Designing a minibinder for the HPt domain-containing protein of a Chitinophagaceae bacterium

Target sequence: MNYRFSDHLDLAKLQEFYDGDPRLAVGVFDAFVMETVTALPELGNLYTSGDLAEFRRLVHKIKPGFLYVGLTSLYEKLSELEVRCGEVKQTSELSAHYAAVTTRLLVEVPWVENELGKLKELEAMAS

Starting binder sequence: MRRDDEAFRELLRAFRRAYDELEDEDLGDEEFVEALEEAGIALFRTFRGRLTAREERFFLAMLRAALFDDEAPDEEYDRRIRRRLA

Modelled complex:
């Protein structure tokens, strides 16, 4: 069975990772929603509190998940953000970069959540 | 169920839990990487036989990405890890 992902996501990357296998994809997308999306409030807390070291560590930890779910452009922006965390003295120096990331999160995370819903529906039908 | 459809999800959850626990131990960078790699290999060994070949390759790529800033496939690394499992 060849599953077709939404055009909102990076189809070339998703083909590379999953080769049209929705069973592999559902596990990875579920882990992203359950573990990465749920970490986003803490990322905001670390930014606001000025804890640059912990902010950078969390960016590093969550960054790969965005690639695995086909949010390649956002992954690249997070990679750039991680590099900048090593170049600045305070999180306030990252304000424009972080604002751009949060704006994209608001738009793009729902695309992934919608995809997970479709994958789960397909999984339920196979049972 | 026709297959062990939960094994890969269990592995991903267990790996995240191990990651979180190691972060709490205040390890140095090199010690953290070594501990995380050992935990990932131990988990992979525990789940091996319950995973498809694609699931195995994906987990090894995730392990490499967590340890190093390199998300690209690396067949040499994958072979090295698999030898440690034998």
């Amino acid at each position: 069975m060849n599953y077709r992902f939404s055009d909102h996501l990076d189809l070339a990357k998703l083909q590379e990772f999953y080769d049209g296998d929705p069973r592999l994809a559902v596990g990875v997308f579920d882990a992203f929603v359950m573990e990465t999306v749920t970490a986003l409030p803490e990322l905001g807390n670390l930014y606001t509190s000025g804890d640059l070291a912990e902010f950078r560590r969390l960016v590093h930890k969550i960054k790969p998940g965005f690639l695995y779910v086909g949010l390649t452009s956002l992954y690249e922006k997070l990679s750039e953000l991680e590099v900048r965390c090593g170049e600045v003295k305070q999180t306030s120096e990252l304000s424009a970069h972080y604002a751009a990331v949060t704006t994209r999160l608001l738009v793009e995370v729902p695309w992934v959540e919608n995809e997970l819903g479709k994958l789960k529906e397909l999984e339920a039908m196979a049972s | 169920m026709r297959r062990d459809d939960e094994a890969f999800r269990e592995l991903l959850r267990a790996f995240r839990r191990a990651y979180d626990e190691l972060e709490d131990e205040d390890l140095g960078d090199e010690e953290f990487v070594e501990a995380l790699e050992e935990a990932g290999i131990a988990l992979f060994r525990t789940f091996r036989g319950r995973l498809t070949a694609r699931e195995e390759r994906f987990f090894l790529a995730m392990l490499r990405a967590a340890l190093f800033d390199d998300e690209a496939p690396d067949e040499e690394y994958d072979r090295r890890i698999r030898r440690r499992l034998a």

Every structure and outcome here is a computer prediction, not a laboratory measurement.

Step 1. Q: Does mutating binder aspartate 69 to glutamate cost any predicted binding? A: Yes, some is lost. In the starting design, which remains the running best, loop residue Asp69 lies near the target's like-charged Glu82. The variant has no reliable bound position, perhaps because the longer side chain aggravates that repulsion.

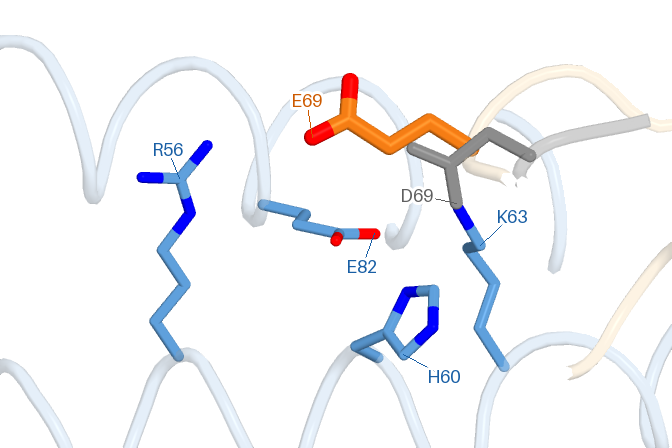
Binder aspartate 69 to glutamate beside target His60, Lys63 and Glu82, with the old side chain gray, the new one orange and target residues blue. The close-ups each come from a single predicted structure, whose polar contacts are dashed; the text follows the consensus of the predictions, so the two can differ.

Step 2. Q: Does tyrosine 19 to isoleucine make this a weaker predicted binder? A: Yes, much weaker. Tyr19, in the binder's first helix, rests against target Lys61, whereas the isoleucine variant cannot be placed with confidence. A flat ring probably covers the lysine's hydrocarbon stem better than a short, branched side chain.

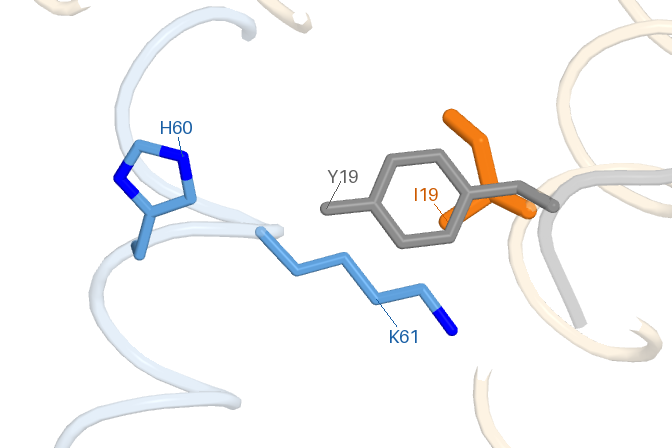
Binder tyrosine 19 to isoleucine, with target His60 and Lys61.

Step 3. Q: Is tyrosine 19 to tryptophan with glutamate 71 to alanine predicted to enhance affinity, reduce it or leave it alone? A: To enhance it greatly, and this becomes the running best. The larger ring reaches target His60 as well as Lys61. In the binder's loop, Glu71 lies against target Leu67 and hydrogen-bonds to Tyr75, while Ala71 only grazes these and Tyr68. Binder Ala65 now meets target Pro64, and the backbone of binder Ala66 hydrogen-bonds to His60. The smaller loop residue may let the binder settle closer, but neither mutation can be credited alone.

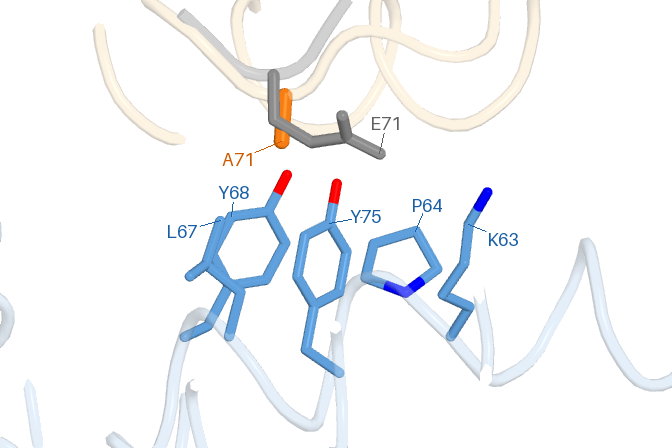
Binder glutamate 71 to alanine, with target Pro64, Leu67, Tyr68 and Tyr75.

Step 4. Q: Does phenylalanine 32 to tyrosine at least match the running best in predicted binding? A: No, it falls short. Phe32, in the binder's second helix, just brushes target Arg57, and tyrosine makes no lasting contact. Binder Phe58 also loses touch with target Leu24, so the added hydroxyl may disturb how the binder's helices fit together.

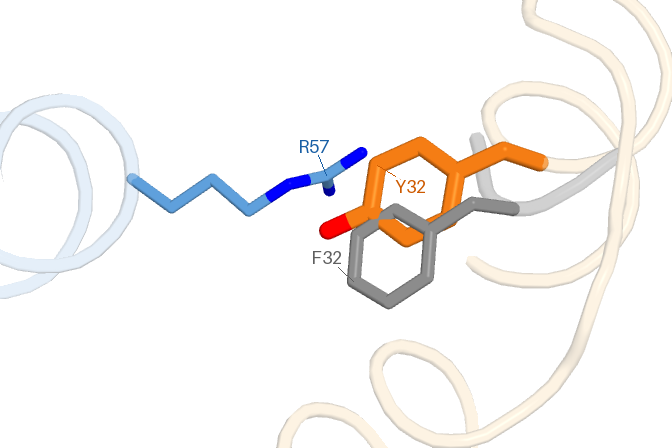
Binder phenylalanine 32 to tyrosine, with target Arg57.

Step 5. Q: Would leucine 12 to methionine with aspartate 20 to alanine be expected to bind less well than the running best? A: Yes, far less well. In the binder's first helix, Leu12 skims target Gly27, Ala31 and Glu35, and Asp20 forms a salt bridge with target Lys61. No dependable complex emerges for the variant. Removing that charge pair is a plausible cause, though the methionine may contribute.

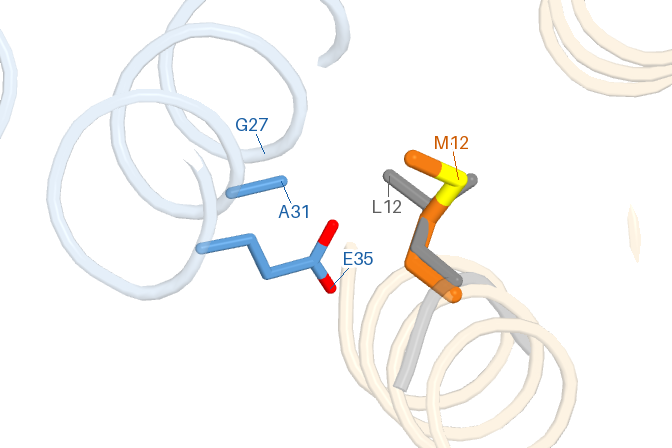
Binder leucine 12 to methionine, overlaid on the earlier design's pose, with target Gly27, Ala31 and Glu35.

Step 6. Q: Does alanine 65 to tryptophan with alanine 71 to serine cost any predicted binding? A: Yes, a great deal. Ala65, in the binder's third helix, sits against target Pro64, and tryptophan extends to Tyr75 too. Ser71 loses alanine's light contact with target Leu67, Tyr68 and Tyr75. The bulky ring may crowd this patch, or the polar serine may suit it poorly.

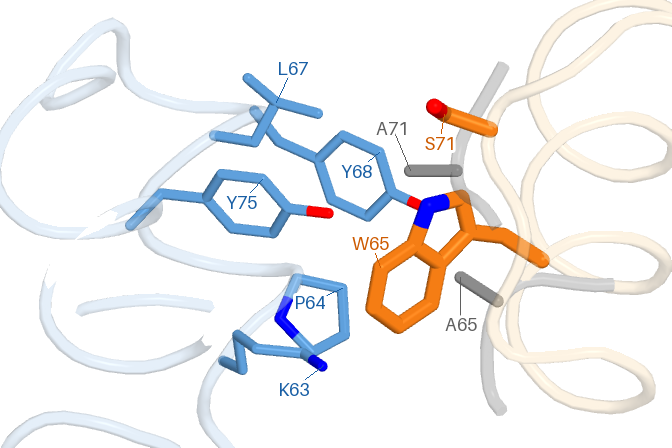
Binder alanine 65 to tryptophan and alanine 71 to serine, with target Pro64, Leu67, Tyr68 and Tyr75.

Step 7. Q: Does aspartate 5 to glutamate with arginine 9 to leucine make a weaker predicted binder? A: Yes, far weaker, with no trustworthy placement. In the binder's first helix, Arg9 lies across target Val26 and Gly27 and forms a salt bridge with Glu123, which binder Asp5 also approaches. The pair removes the positive partner and keeps the negative neighbour, probably leaving repulsion unbalanced.

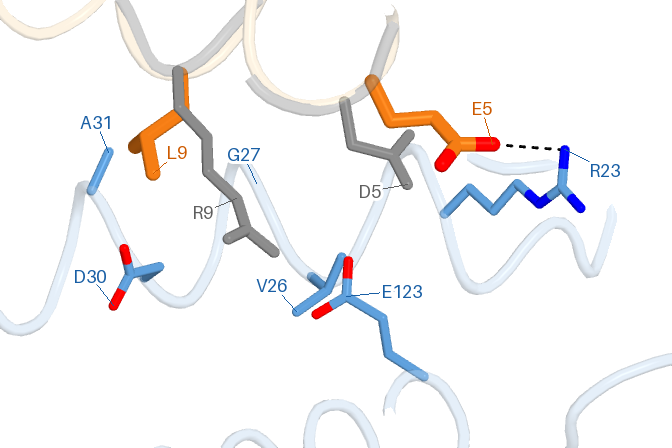
Binder aspartate 5 to glutamate and arginine 9 to leucine, with target Val26, Gly27 and Glu123.

Step 8. Q: In predicted affinity, is glutamate 23 to aspartate with alanine 66 to glutamine enhancing, reducing or neutral? A: Reducing. Asp23, in the binder's first helix, keeps glutamate's salt bridge to target Lys61 and adds one to Arg57. Gln66, in the third helix, preserves the backbone hydrogen bond to target His60. These contacts do not explain the loss.

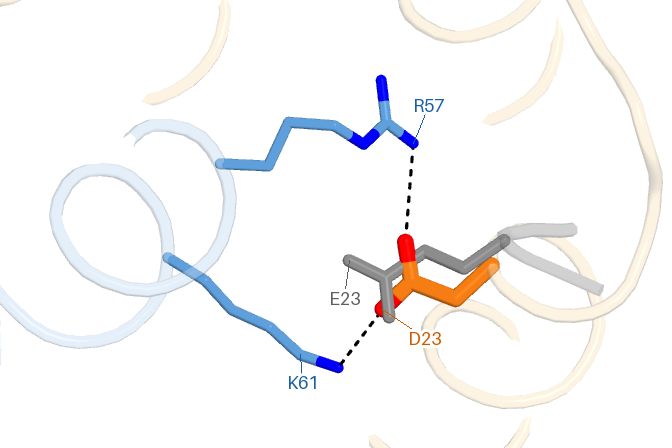
Binder glutamate 23 to aspartate, with target Arg57 and Lys61.

Step 9. Q: With the running best as the bar, is phenylalanine 8 to asparagine with arginine 54 to glutamine predicted to clear it? A: No, it falls far short. Phe8, in the binder's first helix, covers target Leu24 and Val28. Arg54, in the third, touches Leu24 and forms a salt bridge with target Asp19. The variant gives up both a hydrophobic contact and a charge pair, and either could explain why its binding position is uncertain.

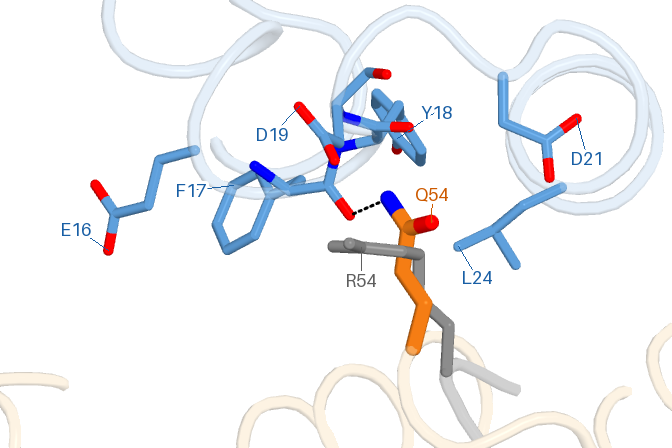
Binder arginine 54 to glutamine, with target Asp19 and Leu24.

Step 10. Q: Would tryptophan 19 to arginine be expected to bind less well than the running best? A: Yes, much less well. Binder Trp19 leans on target His60 and Lys61, while the arginine variant finds no convincing fit. Losing the ring and putting a positive charge beside a lysine probably both hurt.

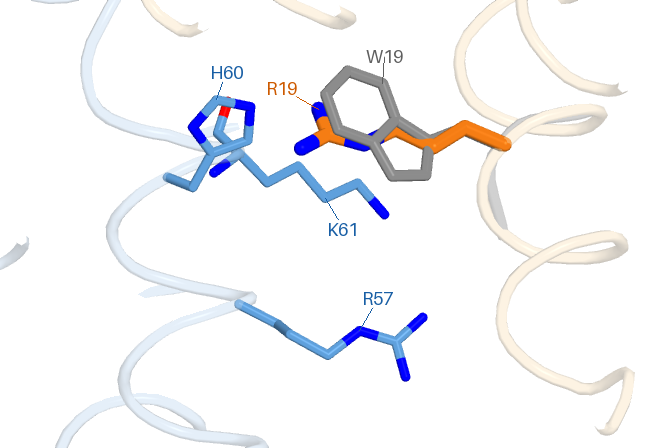
Binder tryptophan 19 to arginine, overlaid on the earlier design's pose, with target Arg57, His60 and Lys61.

Step 11. Q: Does valine 33 to arginine with phenylalanine 58 to methionine cost any predicted binding? A: No, it gains some and becomes the running best. Position 33, in the binder's second helix, makes no persistent target contact either way. In the third helix, Met58 keeps phenylalanine's contacts with target Phe17, Leu24 and Tyr68 but lets go of Tyr18 and Val28. Binder Met62 picks up Val28, Glu23 draws against target Lys61, and the Ala61 backbone hydrogen-bonds to Tyr68. Flexible methionine may allow a snugger fit, though an indirect effect of Arg33 is possible.

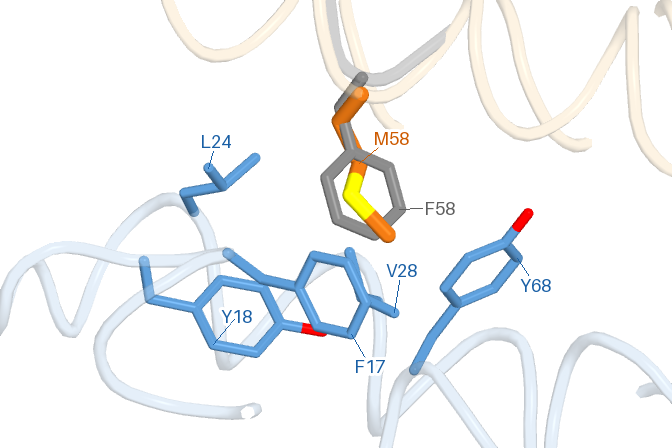
Binder phenylalanine 58 to methionine, with target Phe17, Tyr18, Leu24, Val28 and Tyr68.

Step 12. Q: Does tryptophan 19 to aspartate with alanine 66 to glutamine weaken predicted binding? A: Yes, it is weaker. Binder Asp19 hardly reaches target Lys61, which tryptophan rests against. Gln66 retains the backbone hydrogen bond to target His60 and adds a bond to the Lys61 backbone. Opposite charge seems a poor substitute for the ring, but glutamine 66, also in the weaker variant of step 8, may share responsibility.

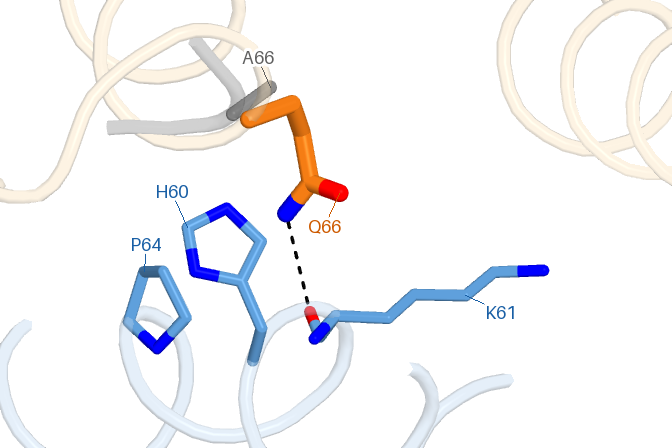
Binder alanine 66 to glutamine, with target His60, Lys61 and Pro64.

Step 13. Q: Is alanine 72 to glutamate predicted to be affinity-enhancing, affinity-reducing or affinity-neutral? A: Affinity-enhancing, and it becomes the running best. Ala72, in the binder's loop, has no regular target partner. Glutamate forms a salt bridge with target Lys13 and lies against Leu67, which apparently outweighs its closeness to the like-charged Glu16.

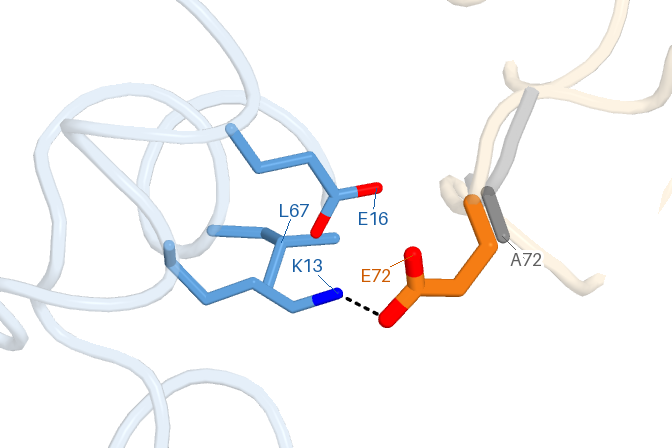
Binder alanine 72 to glutamate, with target Lys13, Glu16 and Leu67.

Step 14. Q: Is arginine 3 to lysine with phenylalanine 68 to serine predicted to be at least as good as the running best? A: No, it is far worse, and its docking is unreliable. Binder Arg3, in the first helix, has no stable target contact, and loop residue Phe68 only brushes target His60. Such faint contacts do not explain the loss, although Phe68 might support the loop's shape.

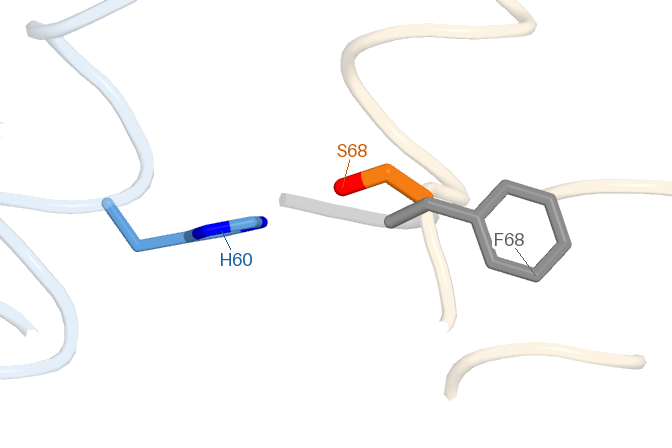
Binder phenylalanine 68 to serine, overlaid on the earlier design's pose, with target His60.

Step 15. Q: Would arginine 54 to glycine with alanine 71 to tyrosine be expected to bind less well than the running best? A: Yes, far less well. Binder Gly54 loses the salt bridge to target Asp19 and merely skims Leu24. Binder Ala71 nestles against target Pro64, Tyr68 and Tyr75, hydrogen-bonding through its backbone to the tyrosines. Tyr71 touches Pro64, Leu67 and Tyr75 but lacks those bonds. Binder Asp69 also loses its backbone bond to target Lys63, and Pro73 leaves target Phe17. The ring may displace the loop, though the missing charge could matter as much.

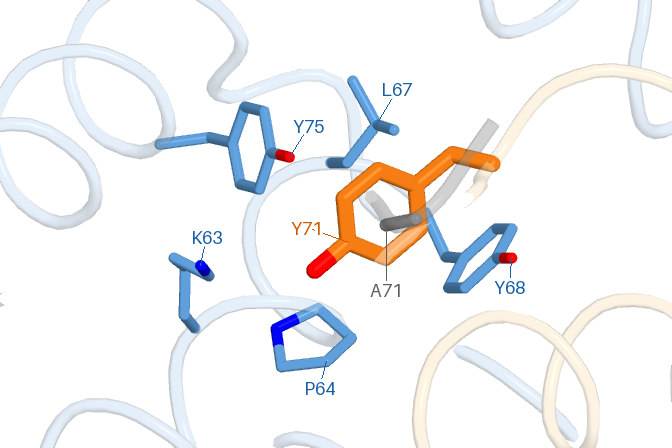
Binder alanine 71 to tyrosine, with target Lys63, Pro64, Leu67, Tyr68 and Tyr75.

Step 16. Q: Does arginine 54 to lysine with alanine 65 to glycine cost any predicted binding? A: No, binding roughly holds, and the running best stays. Binder Lys54 preserves the salt bridge to target Asp19, suggesting that either positive side chain serves. Gly65 trades alanine's contact with target Pro64 for light touches on it, His60 and Tyr68. Binder Met58 gains contact with target Leu24, while Ala71 loses its backbone bond to Tyr68.

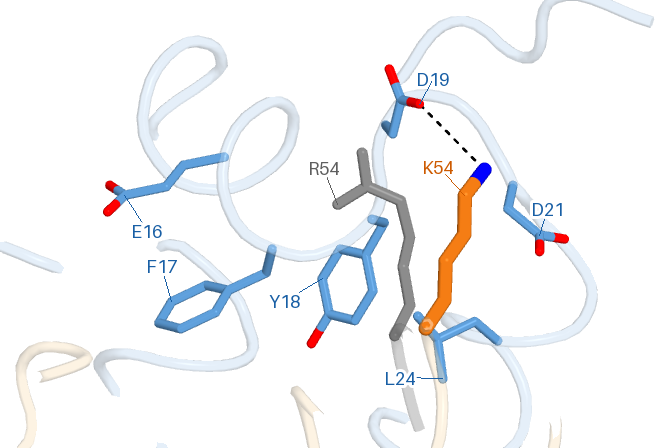
Binder arginine 54 to lysine, with target Asp19 and Leu24.

Step 17. Q: Does alanine 61 to leucine with alanine 65 to glycine make a weaker predicted binder? A: No, it is about equal, and neither mutation is kept. Leu61, in the binder's third helix, retains the backbone bond to target Tyr68 and adds side-chain contact with it and Phe17. Gly65 again sits loosely by target Pro64. Binder Met58 shifts from target Phe17 to Leu24, and Ala71 loses its hold on Tyr68, so gains and losses seem to cancel.

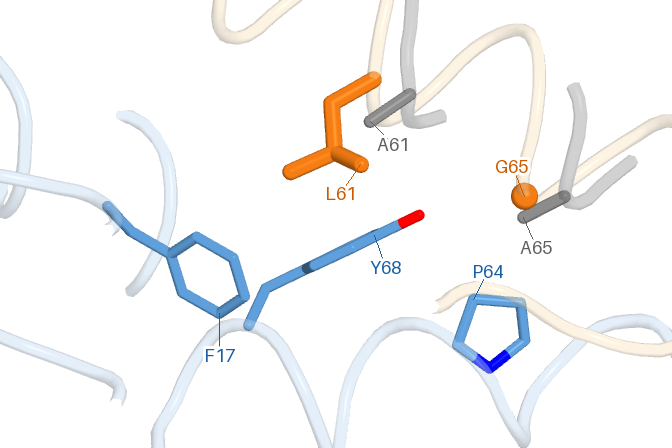
Binder alanine 61 to leucine and alanine 65 to glycine, with target Phe17, Pro64 and Tyr68.

Step 18. Q: Is alanine 61 to leucine alone predicted to enhance affinity, reduce it or leave it unchanged? A: To reduce it. Leucine again meets target Phe17 and Tyr68, and binder Met58 reaches Leu24, but the backbones of binder positions 61 and 71 both lose their bonds to Tyr68. Comparison with step 17 suggests that leucine fits only when glycine 65 makes room.

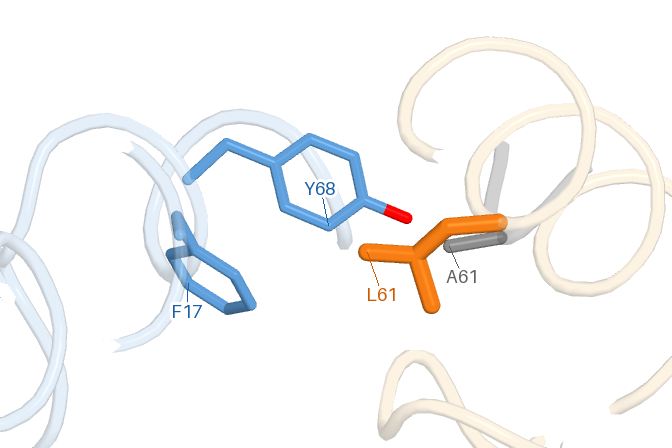
Binder alanine 61 to leucine, with target Phe17 and Tyr68.

The best design overall comes from step 13 and is predicted to bind far better than the start, with a confidently modelled interface. It carries tyrosine 19 to tryptophan, valine 33 to arginine, phenylalanine 58 to methionine, glutamate 71 to alanine and alanine 72 to glutamate.

Final binder sequence: MRRDDEAFRELLRAFRRAWDELEDEDLGDEEFREALEEAGIALFRTFRGRLTAREERMFLAMLRAALFDDAEPDEEYDRRIRRRLA

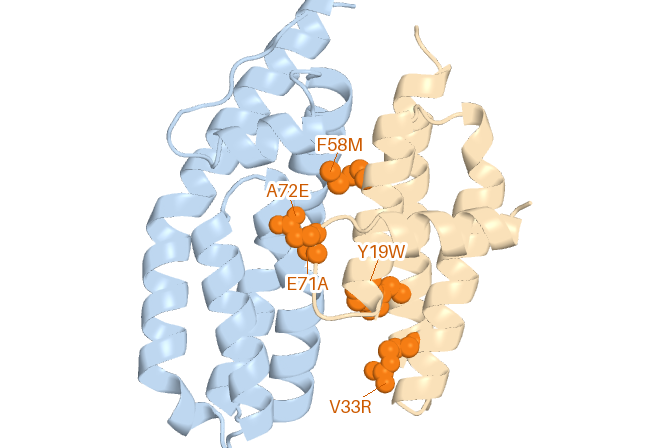
The whole final complex, with the target pale blue, the binder pale orange and side chains that differ from the start as orange spheres.

Along the binder's first helix, the predictions favor hydrophobic Phe8 against target Leu24 and Val28, positive Arg9 opposite Glu123, and an aromatic ring at position 19 against Lys61, flanked by acidic Asp20 and Glu23. Binder Arg16 pairs with target Glu35 but is never varied. In the third helix, they favor arginine or lysine at 54 for target Asp19, and methionines at 58 and 62 over the patch formed by target Phe17, Tyr18, Val28 and Tyr68. Small residues at binder positions 61, 65, 66 and 71 appear to let helix and loop approach target Pro64 and hydrogen-bond through the backbone to His60, Tyr68 and Tyr75. Glutamate at 72 suits target Lys13.

The predictions argue against replacing the ring at binder position 19 with a branched or charged side chain, lengthening Asp69, adding a hydroxyl to Phe32, or enlarging Ala61 without making room. On evidence from paired mutations only, they also disfavor removing the charges at 9, 20 or 54, putting large rings at 65 or 71, and making Phe8 or Phe68 polar.